The target is a bacterial antibiotic biosynthesis monooxygenase.

Target sequence: MTVLVTAEVQGQTRQGYEGMFSALSDGLKQAPGFVLHTAHPIEGGWRIIEVWQSKAEADQFFAKQVAPHLPPGIHPKRSIQELHSLLRS

Starting antibody Fv, with the heavy chain (HC) and light chain (LC) each numbered sequentially: VH: QVQLVQSGAEVKKPGASVKVSCKASGYTFTDYTMHWVRQAPGQGLEWMGWIKIKKRKTNYAQKVQGRVTMTADTSTSTAYMDLRSLRSDDTAVYYCARGVNDDILDVWGQGTTVTVSS VL: DIVMTQTPLSLSVTPGQPASISCKSSQSVVYEGTTDYLYWYLQKPGQPPQLLIYEAAFRVSGVPDRFSGSGSGTDFTLKISRVEAEDVGIYYCMQSLQDPYTFGQGTKVEIK

In silico complex, binder last:
């Protein structure tokens, strides 16, 4: 039920990521099922790693709030895996 | 602005070869995959293969394996598709398309018409 | 090869009327149970194809929100909530899970 969402965002830049993060962070914190968001640069783009309470909630937020608003040429490639355990401090 | 500009129309005899070029601009050419897709007159789209520019790795559709070579020149940001031993059923419009994350074909060239007739 | 079958092959639509296009794959196009490697393209008359939707449901930025994709596994649908004159052309689904990448045969949408 709880899922790990990994997105590789080819062509994304630091400034592009920071703009998206700034625009989406409040909506993300209020989104049903949201647990955490992390990001780091990779060769040729950025990697996003999130935890959500369900795949359906993650997909709904991405489809409605993220994908339609991405810059031209930016098309994150997502993979989703069920998390067996999650321990938080 | 991402743009792909292809070479002009070609008319060939059966048994000849054709080499279509695709010049890329507006992005880092070596970071992306280039695909080739063709469309016979009045027909649907047929994928021919891709080249990963940075490592020059290629992957061809079995239907054209052995007759096609996909190459790239990074100094001119130009991809090439060479199709040999042409047959009349190779008559088509040939498209290049940029692959984001390999398989998201988000920008296409204008197409190159290749006519093979005796 | 994964065969992609579109229905209908042709649609005539009154402007403002909805349209729905089905794409069925001969095998699942889901990678490791999570991602549908399914895409929708529009080819307007005299133009190259243009990407509308990637990974079954995700609309490309700049594509009007009257376009939506849904489905998973083998059964996929593209919907246009209110068809406009600029939507005329041939719609293709494509899968990229397995070589060769394959397209549906196309659905021609025209205004009546």
């Amino acid at each position: 039920m709880t899922v790990l969402v990994t997105a590789e965002v080819q062509g994304q830049t630091r400034q592009g990521y920071e703009g998206m993060f700034s625009a989406l962070s409040d909506g993300l914190k209020q989104a049903p099922g949201f647990v955490l968001h992390t990001a780091h640069p990779i060769e040729g783009g950025w990697r996003i790693i999130e935890v959500w309470q369900s795949k359906a909630e993650a997909d709904q937020f991405f489809a409605k709030q993220v994908a339609p608003h991405l810059p031209p040429g930016i098309h994150p490639k997502r993979s989703i895996q069920e998390l067996h355990s999650l321990l938080r401090s | 602005q991402v743009q792909l500009v292809q070479s002009g129309a070609e008319v060939k005899k059966p048994g000849a070869s054709v080499k279509v070029s695709c010049k890329a601009s507006g992005y880092t050419f070596t970071d992306y995959t280039m695909h080739w897709v063709r469309q016979a007159p009045g027909q649907g789209l047929e994928w021919m293969g891709w080249i990963k520019i940075k490592k020059r790795k290629t992957n061809y559709a079995q239907k054209v394996q052995g007759r096609v070579t996909m190459t790239a020149d990074t100094s001119t940001s130009t991809a090439y598709m060479d199709l040999r031993s042409l047959r009349s059923d190779d008559t088509a419009v040939y498209y290049c398309a940029r692959g984001v994350n390999d398989d998201i074909l988000d920008v296409w060239g204008q197409g190159t018409t290749v006519t093979v007739s005796s | 090869d994964i065969v992609m079958t579109q229905t209908p092959l042709s649609l005539s639509v009154t402007p403002g009327q909805p349209a729905s296009i089905s794409c069925k794959s001969s095998q699942s196009v889901v990678y490791e149970g999570t991602t549908d490697y399914l895409y929708w393209y529009l080819q307007k008359p005299g133009q190259p194809p243009q990407l509308l939707i990637y990974e079954a449901a995700f609309r490309v930025s700049g594509v009007p929100d009257r376009f939506s994709g849904s489905g998973s596994g083998t059964d996929f649908t593209l919907k246009i909530s209110r068809v406009e004159a600029e939507d005329v052309g041939i719609y293709y689904c494509m899968q990229s899970l397995q070589d060769p990448y394959t397209f549906g045969q196309g659905t021609k949408v025209e205004i009546k």

Every structure and binding outcome described here comes from computation, and none has been measured in an experiment.

## Variant 1

What happens when HC p.Tyr32Val, in CDR-H1, is combined with the framework change LC p.Tyr54Arg?

Prediction: The variant is expected to be a weaker binder, so the starting design remains the parent sequence, the best so far and the basis for the next variant. In the parent, HC Tyr32 rests against target Gln10 and LC Tyr54 against target His75. With both rings replaced, the antibody cannot be placed reliably on the target, and either change could be responsible.

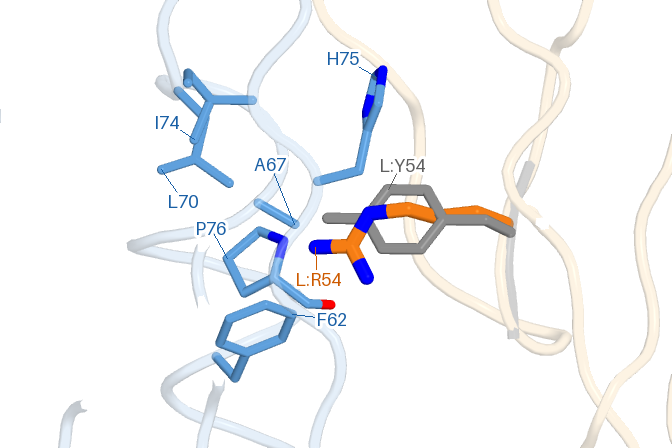
LC p.Tyr54Arg is overlaid on the parent's pose, with the old side chain gray, the new one orange and target residues, including Phe62, His75 and Pro76, blue. Each close-up shows one of several predicted models, with close polar atoms joined by dashes; the text follows the consensus of the predictions, so the two can differ.

## Variant 2

How does the antibody fare with HC p.Lys54Arg / LC p.Val60Tyr, in CDR-H2 and CDR-L2?

Prediction: Predicted binding is weaker, and neither change is kept. HC Lys54 forms a salt bridge with target Glu43 in the parent, while LC Val60 touches target His75. Arginine preserves the charge and tyrosine adds bulk, but without a dependable model of the complex the cause stays open.

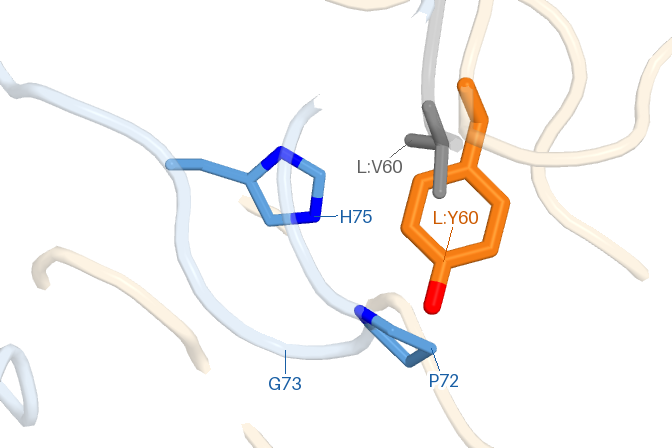
LC p.Val60Tyr is shown with target Pro72, Gly73 and His75.

## Variant 3

What follows from placing two asparagines in CDR-L1, LC p.Tyr31Asn / p.Thr34Asn?

Prediction: Predicted binding is much stronger, and both changes enter the parent sequence. LC Thr34 leans on target Ile80, whereas Asn34 hydrogen-bonds to the backbone of that strand residue. Nearby, LC Gly33 gains a backbone-to-backbone hydrogen bond with Ile80, and the LC Glu32 backbone bonds to target Gln81.

The loop seems to fit the strand better. LC position 31 makes no lasting contact before or after, but it could influence loop shape, so the credit belongs to the pair.

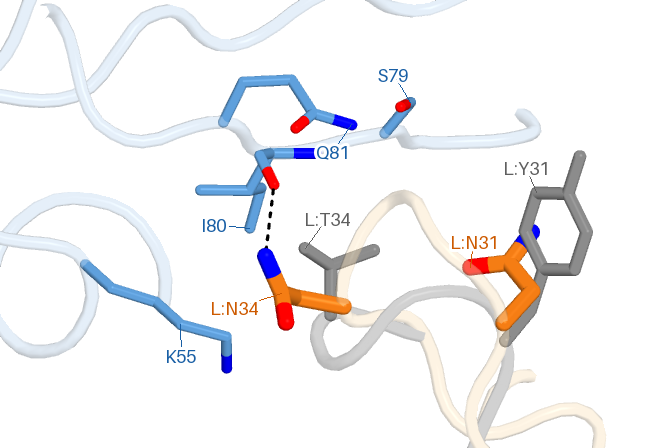
LC p.Tyr31Asn / p.Thr34Asn appears with target Lys55, Ser79, Ile80 and Gln81.

## Variant 4

What does reversing a charge in CDR-L2 with LC p.Glu55Arg do?

Prediction: This is expected to be a much weaker binder, and the change is dropped. The parent's LC Glu55 hydrogen-bonds to the backbone of target Arg78, while the variant has no trustworthy bound structure. A positive side chain is plausibly repelled by target Lys77 and Arg78.

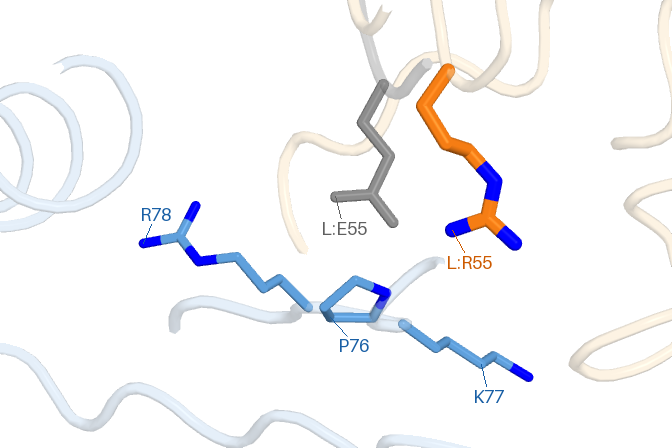
LC p.Glu55Arg is drawn beside target Pro76, Lys77 and Arg78.

## Variant 5

HC p.Asn101Leu swaps an amide in CDR-H3 for a hydrocarbon of similar size. What is the effect?

Prediction: Binding is predicted to be weaker, so HC Asn101 stays. Its side chain hydrogen-bonds to the backbone of target Glu8 and His75. Leucine lies against target Glu8, Gln10 and Lys77 and retains the bonds made through its own backbone, but its side chain cannot form any. The added packing apparently fails to repay that loss.

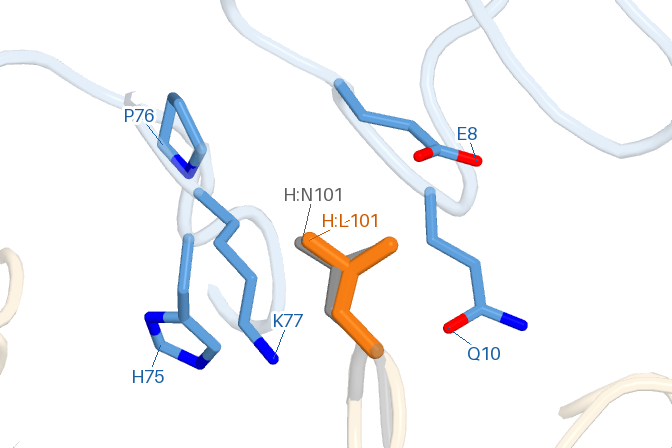
HC p.Asn101Leu is shown among target Glu8, Gln10, His75 and Lys77.

## Variant 6

How does CDR-L2 respond to the large ring of LC p.Ser61Trp?

Prediction: Predicted binding is about the same, and the parent sequence is retained. LC Ser61 touches target Pro68 and hydrogen-bonds to the backbone of target Leu70. Tryptophan instead settles against Pro71 and Pro72 in the target's loop. Aromatic rings pair well with proline, which may offset the lost bond.

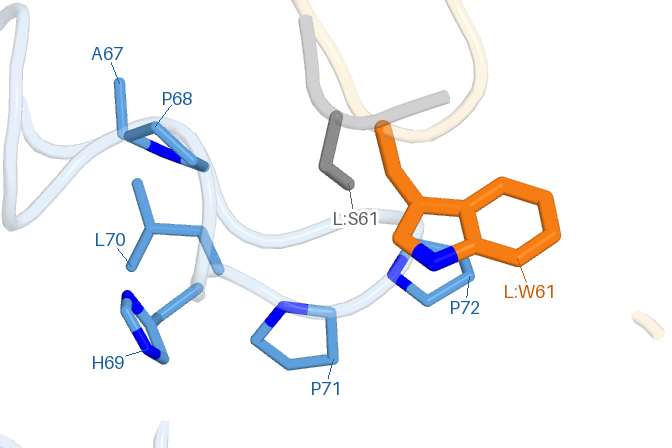
LC p.Ser61Trp appears with target Pro68, Leu70, Pro71 and Pro72.

## Variant 7

And what of leucine at the same position, LC p.Ser61Leu?

Prediction: A much weaker binder is expected, and serine stays. Leucine cannot reproduce serine's side-chain bond to target Leu70, and no convincing bound arrangement emerges. Tryptophan also lacks that bond and is larger still, so neither the bond nor size alone explains this result.

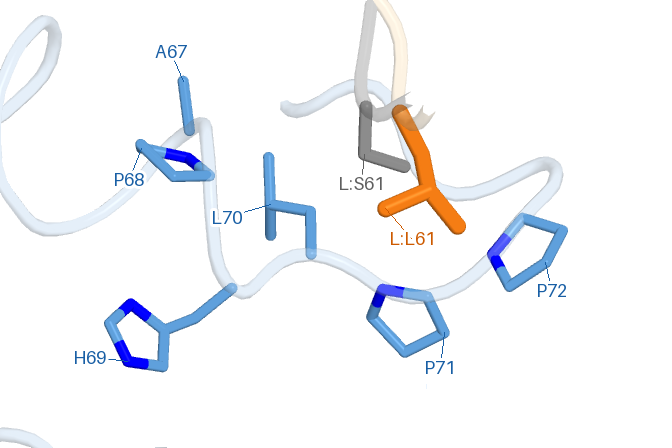
LC p.Ser61Leu is drawn with the target stretch from Ala67 to Pro72.

## Variant 8

What comes of changing two neighbors in CDR-H3, HC p.Asp103Gly / p.Ile104Leu?

Prediction: Expected binding is essentially unchanged, and the pair is not carried forward. Glycine gives up the salt bridge from HC Asp103 to target Lys77, but HC Asp102 takes it over. HC Leu104 contacts target His75 as isoleucine does. Although HC Val100 and Asn101 lose some contacts, the neighboring acid may cushion the changes.

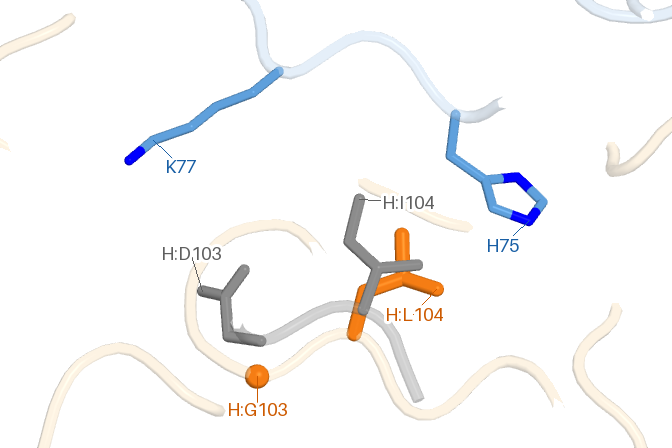
HC p.Asp103Gly / p.Ile104Leu is shown with target His75 and Lys77.

## Variant 9

Where does a proline in CDR-L2, LC p.Glu55Pro, leave the design?

Prediction: It is expected to be a weaker binder, so glutamate remains. The hydrogen bond to the backbone of target Arg78 disappears, and proline only grazes target Pro76. Farther away, HC Asn101 trades its bond to the target His75 backbone for one to target Gln10. Losing the acid near a basic patch may matter, as may proline's rigidity.

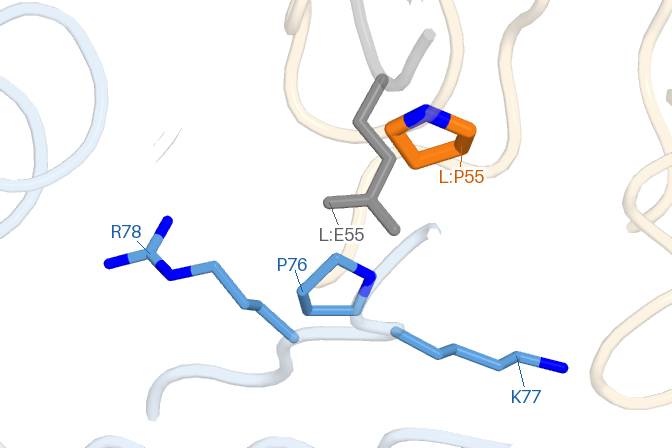
LC p.Glu55Pro appears beside target Pro76, Lys77 and Arg78.

## Variant 10

What is the result of enlarging a CDR-L1 side chain with LC p.Thr35Trp?

Prediction: Weaker binding is predicted, and the parent sequence stands. LC Thr35 hydrogen-bonds to the backbone of target Arg78, whereas tryptophan spreads over target Pro76, Lys77 and Arg78. LC Glu55 switches from the Arg78 backbone to a salt bridge with its side chain, and HC Asn101 loses its bond to target His75. The ring seems to unsettle the surrounding polar contacts.

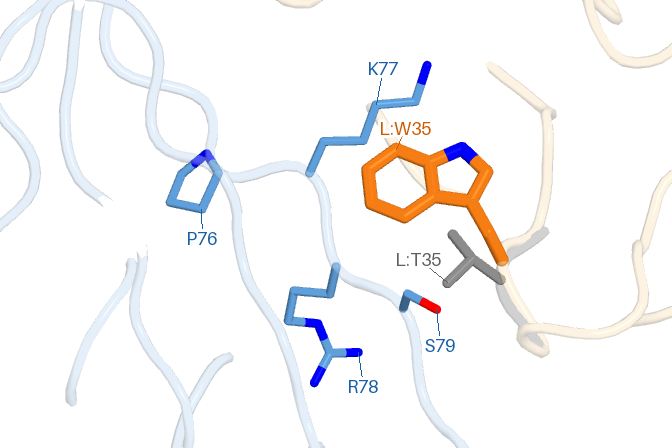
LC p.Thr35Trp is drawn with target Pro76 through Ser79.

## Variant 11

How does a longer aliphatic side chain in CDR-L2, LC p.Ala57Leu, affect binding?

Prediction: The variant is expected to be a much stronger binder and becomes the parent sequence. LC Ala57 has no consistent contact with the target, but leucine reaches Asp59 on a target helix. LC Thr35 also gains packing against target Arg78. Leucine probably fills space that alanine leaves empty, and it does so without displacing existing contacts.

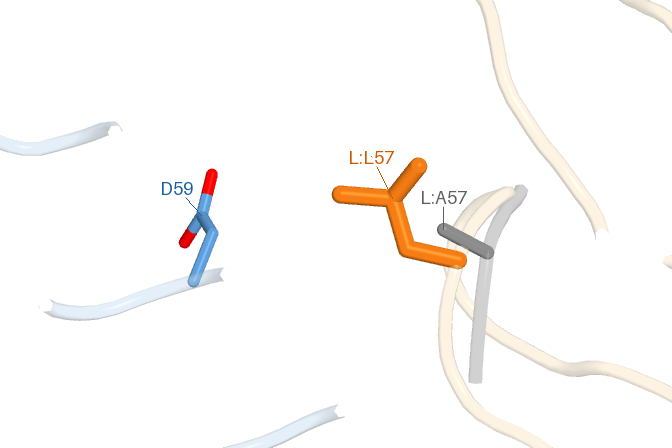
LC p.Ala57Leu is shown with target Asp59.

## Variant 12

What do LC p.Gly33Asn / p.Glu55Met, in CDR-L1 and CDR-L2, do together?

Prediction: Predicted binding is much weaker, and both changes are discarded. In the parent, the LC Gly33 backbone pairs with that of target Ile80, and LC Glu55 bonds to the backbone of target Arg78. The variant yields no reliable complex. Loss of glycine's flexibility or of the negative charge could contribute, but the two cannot be separated here.

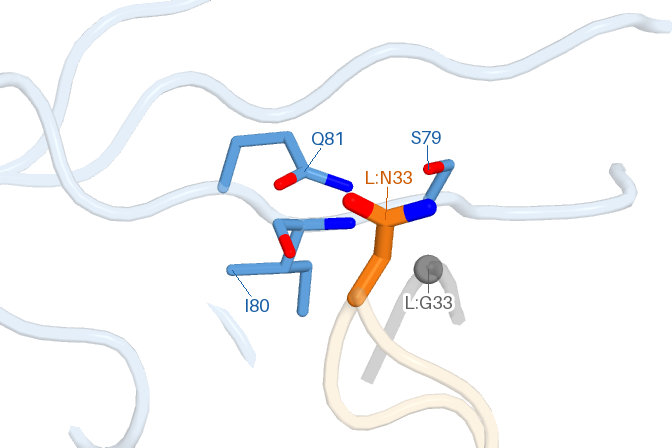
LC p.Gly33Asn is overlaid on the parent's pose beside target Ser79, Ile80 and Gln81.

## Variant 13

What if an acid replaces a ring in CDR-L1, as in LC p.Tyr37Glu?

Prediction: Binding is predicted to be stronger, and the change joins the parent sequence. LC Tyr37 only brushes target Lys77, while glutamate forms a salt bridge with it. The charge pairing appears to outweigh the hydrogen bonds lost elsewhere, from HC Asn101 to target Glu8 and Lys77 and from LC Thr35 to target Arg78.

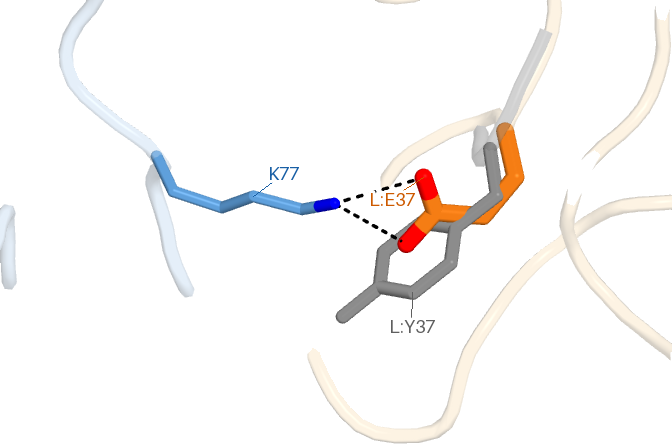
LC p.Tyr37Glu appears with target Lys77.

## Variant 14

How do two phenylalanines, HC p.Asp31Phe / LC p.Tyr54Phe, compare with the parent?

Prediction: Predicted binding stays about level, so neither is adopted. In CDR-H1, HC Phe31 keeps the backbone hydrogen bond to target Gln10 and adds contact with target Gly44. In the framework, LC Phe54 still meets target His75 and also touches Phe62, Ala67 and Pro76. The contacts do not explain why this broader packing brings no gain.

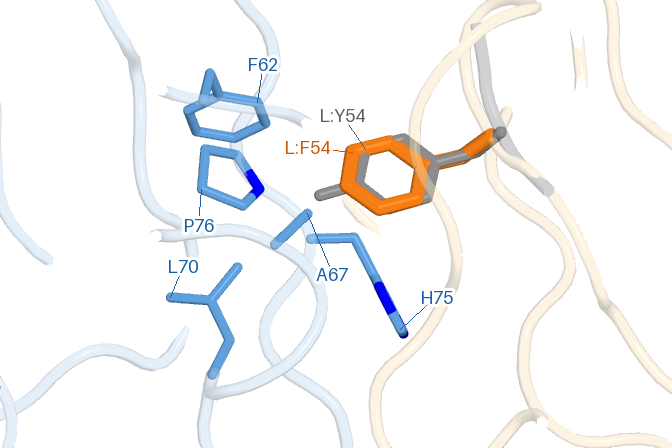
LC p.Tyr54Phe is drawn among target Phe62, Ala67, Leu70, His75 and Pro76.

## Variant 15

What happens with aspartates in CDR-H3 and CDR-L2, HC p.Val100Asp / LC p.Glu55Asp?

Prediction: A stronger binder is expected, and both changes pass into the parent sequence. HC Val100 simply rests against target His75, whereas aspartate hydrogen-bonds to it. LC Glu55, which in this parent forms a salt bridge with target Lys77, gives way to a shorter acid with no persistent contact. LC Phe58 gains target Ala67, while HC Asp31, Tyr32 and Asn101 lose contacts with target Gln10.

The new bond to His75 is a plausible source of the gain, although neither change is tested alone.

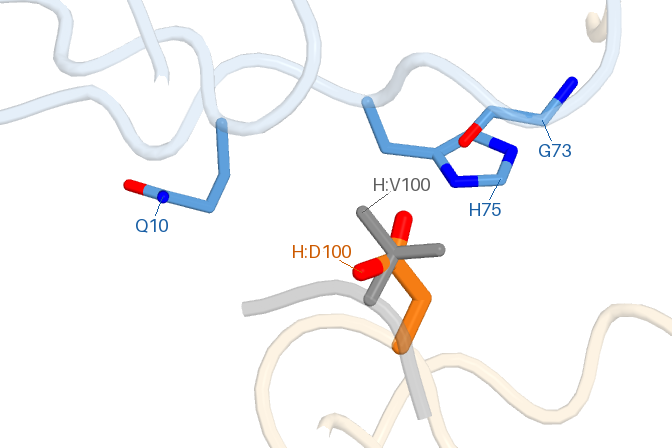
HC p.Val100Asp is shown with target Gln10, Gly73 and His75.

## Variant 16

What does a branched side chain do in place of a CDR-L1 glycine, LC p.Gly33Ile?

Prediction: Predicted binding is weaker, and glycine is kept. Isoleucine preserves the backbone bond with target Ile80 and adds contact with target Ser79. CDR-H3 gains contacts with target Lys77, while LC Thr35 loses its packing on target Arg78. These shifts do not clearly account for the outcome, though the loop may need a shape that glycine adopts more easily.

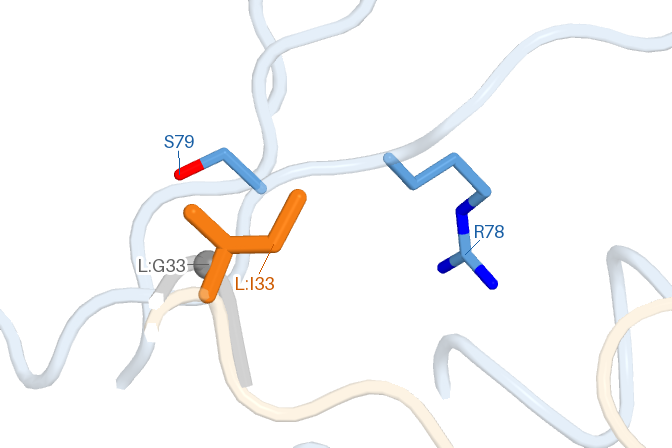
LC p.Gly33Ile appears beside target Arg78 and Ser79.

## Variant 17

How does the design fare with aromatic rings in CDR-H3 and CDR-L1, HC p.Asp100Phe / LC p.Asn34Tyr?

Prediction: It is expected to be a much weaker binder, leaving the parent sequence as it is. HC Phe100 lies against target Gln10, Gly73, Ile74 and His75 but lacks aspartate's hydrogen bond to His75. LC Tyr34 touches target Ile80 without asparagine's bond to its backbone. Both changes trade a hydrogen bond for bulk, a likely cost whose division between them is unknown.

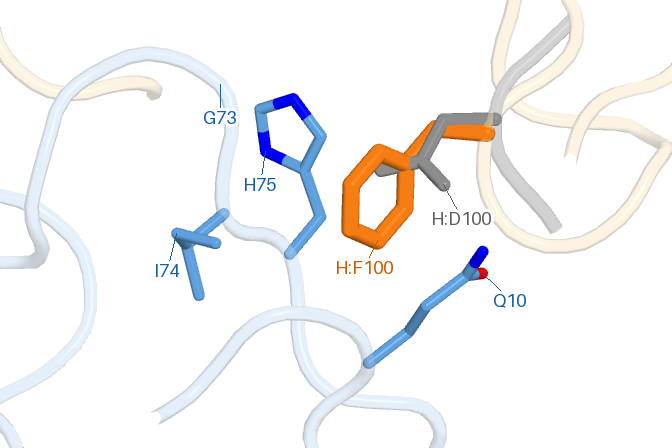
HC p.Asp100Phe is drawn with target Gln10, Gly73, Ile74 and His75.

## The resulting design

Variant 15 is the best overall, with much stronger predicted binding than the start. It carries HC p.Val100Asp and LC p.Tyr31Asn / p.Thr34Asn / p.Tyr37Glu / p.Glu55Asp / p.Ala57Leu.

Final sequence: VH: QVQLVQSGAEVKKPGASVKVSCKASGYTFTDYTMHWVRQAPGQGLEWMGWIKIKKRKTNYAQKVQGRVTMTADTSTSTAYMDLRSLRSDDTAVYYCARGDNDDILDVWGQGTTVTVSS VL: DIVMTQTPLSLSVTPGQPASISCKSSQSVVNEGNTDELYWYLQKPGQPPQLLIYDALFRVSGVPDRFSGSGSGTDFTLKISRVEAEDVGIYYCMQSLQDPYTFGQGTKVEIK

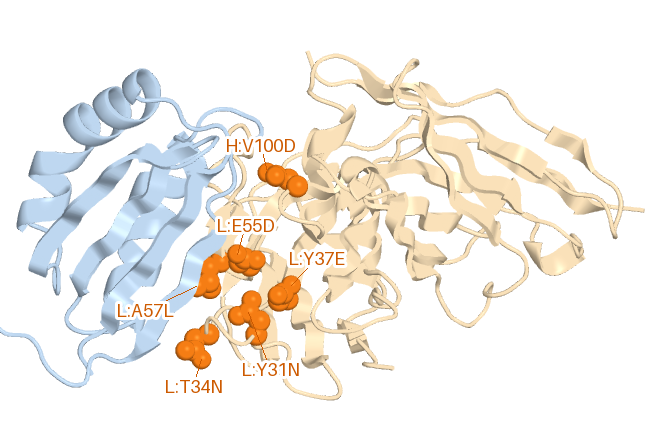
The whole final complex is shown with the target pale blue, the antibody pale orange and the side chains that differ from the start as orange spheres.

## What this target wants from a binder

Along the target strand from Lys77 to Ile80, the predictions favor compact residues and hydrogen bonds to the backbone. LC Gly33 and Asn34 bond to Ile80, and LC Thr35 fits against Arg78. Acids at LC 37 and 55 appear to suit this basic stretch, although neither holds a steady contact in the final model.

Around target His75, the favored arrangement combines short polar side chains, HC Asp100 and Asn101, with packing from HC Ile104, HC Asp106 and LC Tyr54. The benefits of HC Asp100 and LC Asn34 are each seen only alongside a second change.

On the target's helical surface, the predictions favor hydrophobic reach, with LC Leu57 against Asp59 and LC Phe58 against Phe62, Ala63 and Ala67. Next to them, LC Arg59 meets target Pro68 and LC Ser61 bonds to the backbone of target Leu70.

The predictions argue against arginine or proline at LC 55, bulky residues at LC 33 or 35, and leucine at HC 101 or LC 61. Extra packing is favored where it reaches unused surface, as at LC 57. Where it replaces a hydrogen bond in these variants, predicted binding is at best unchanged.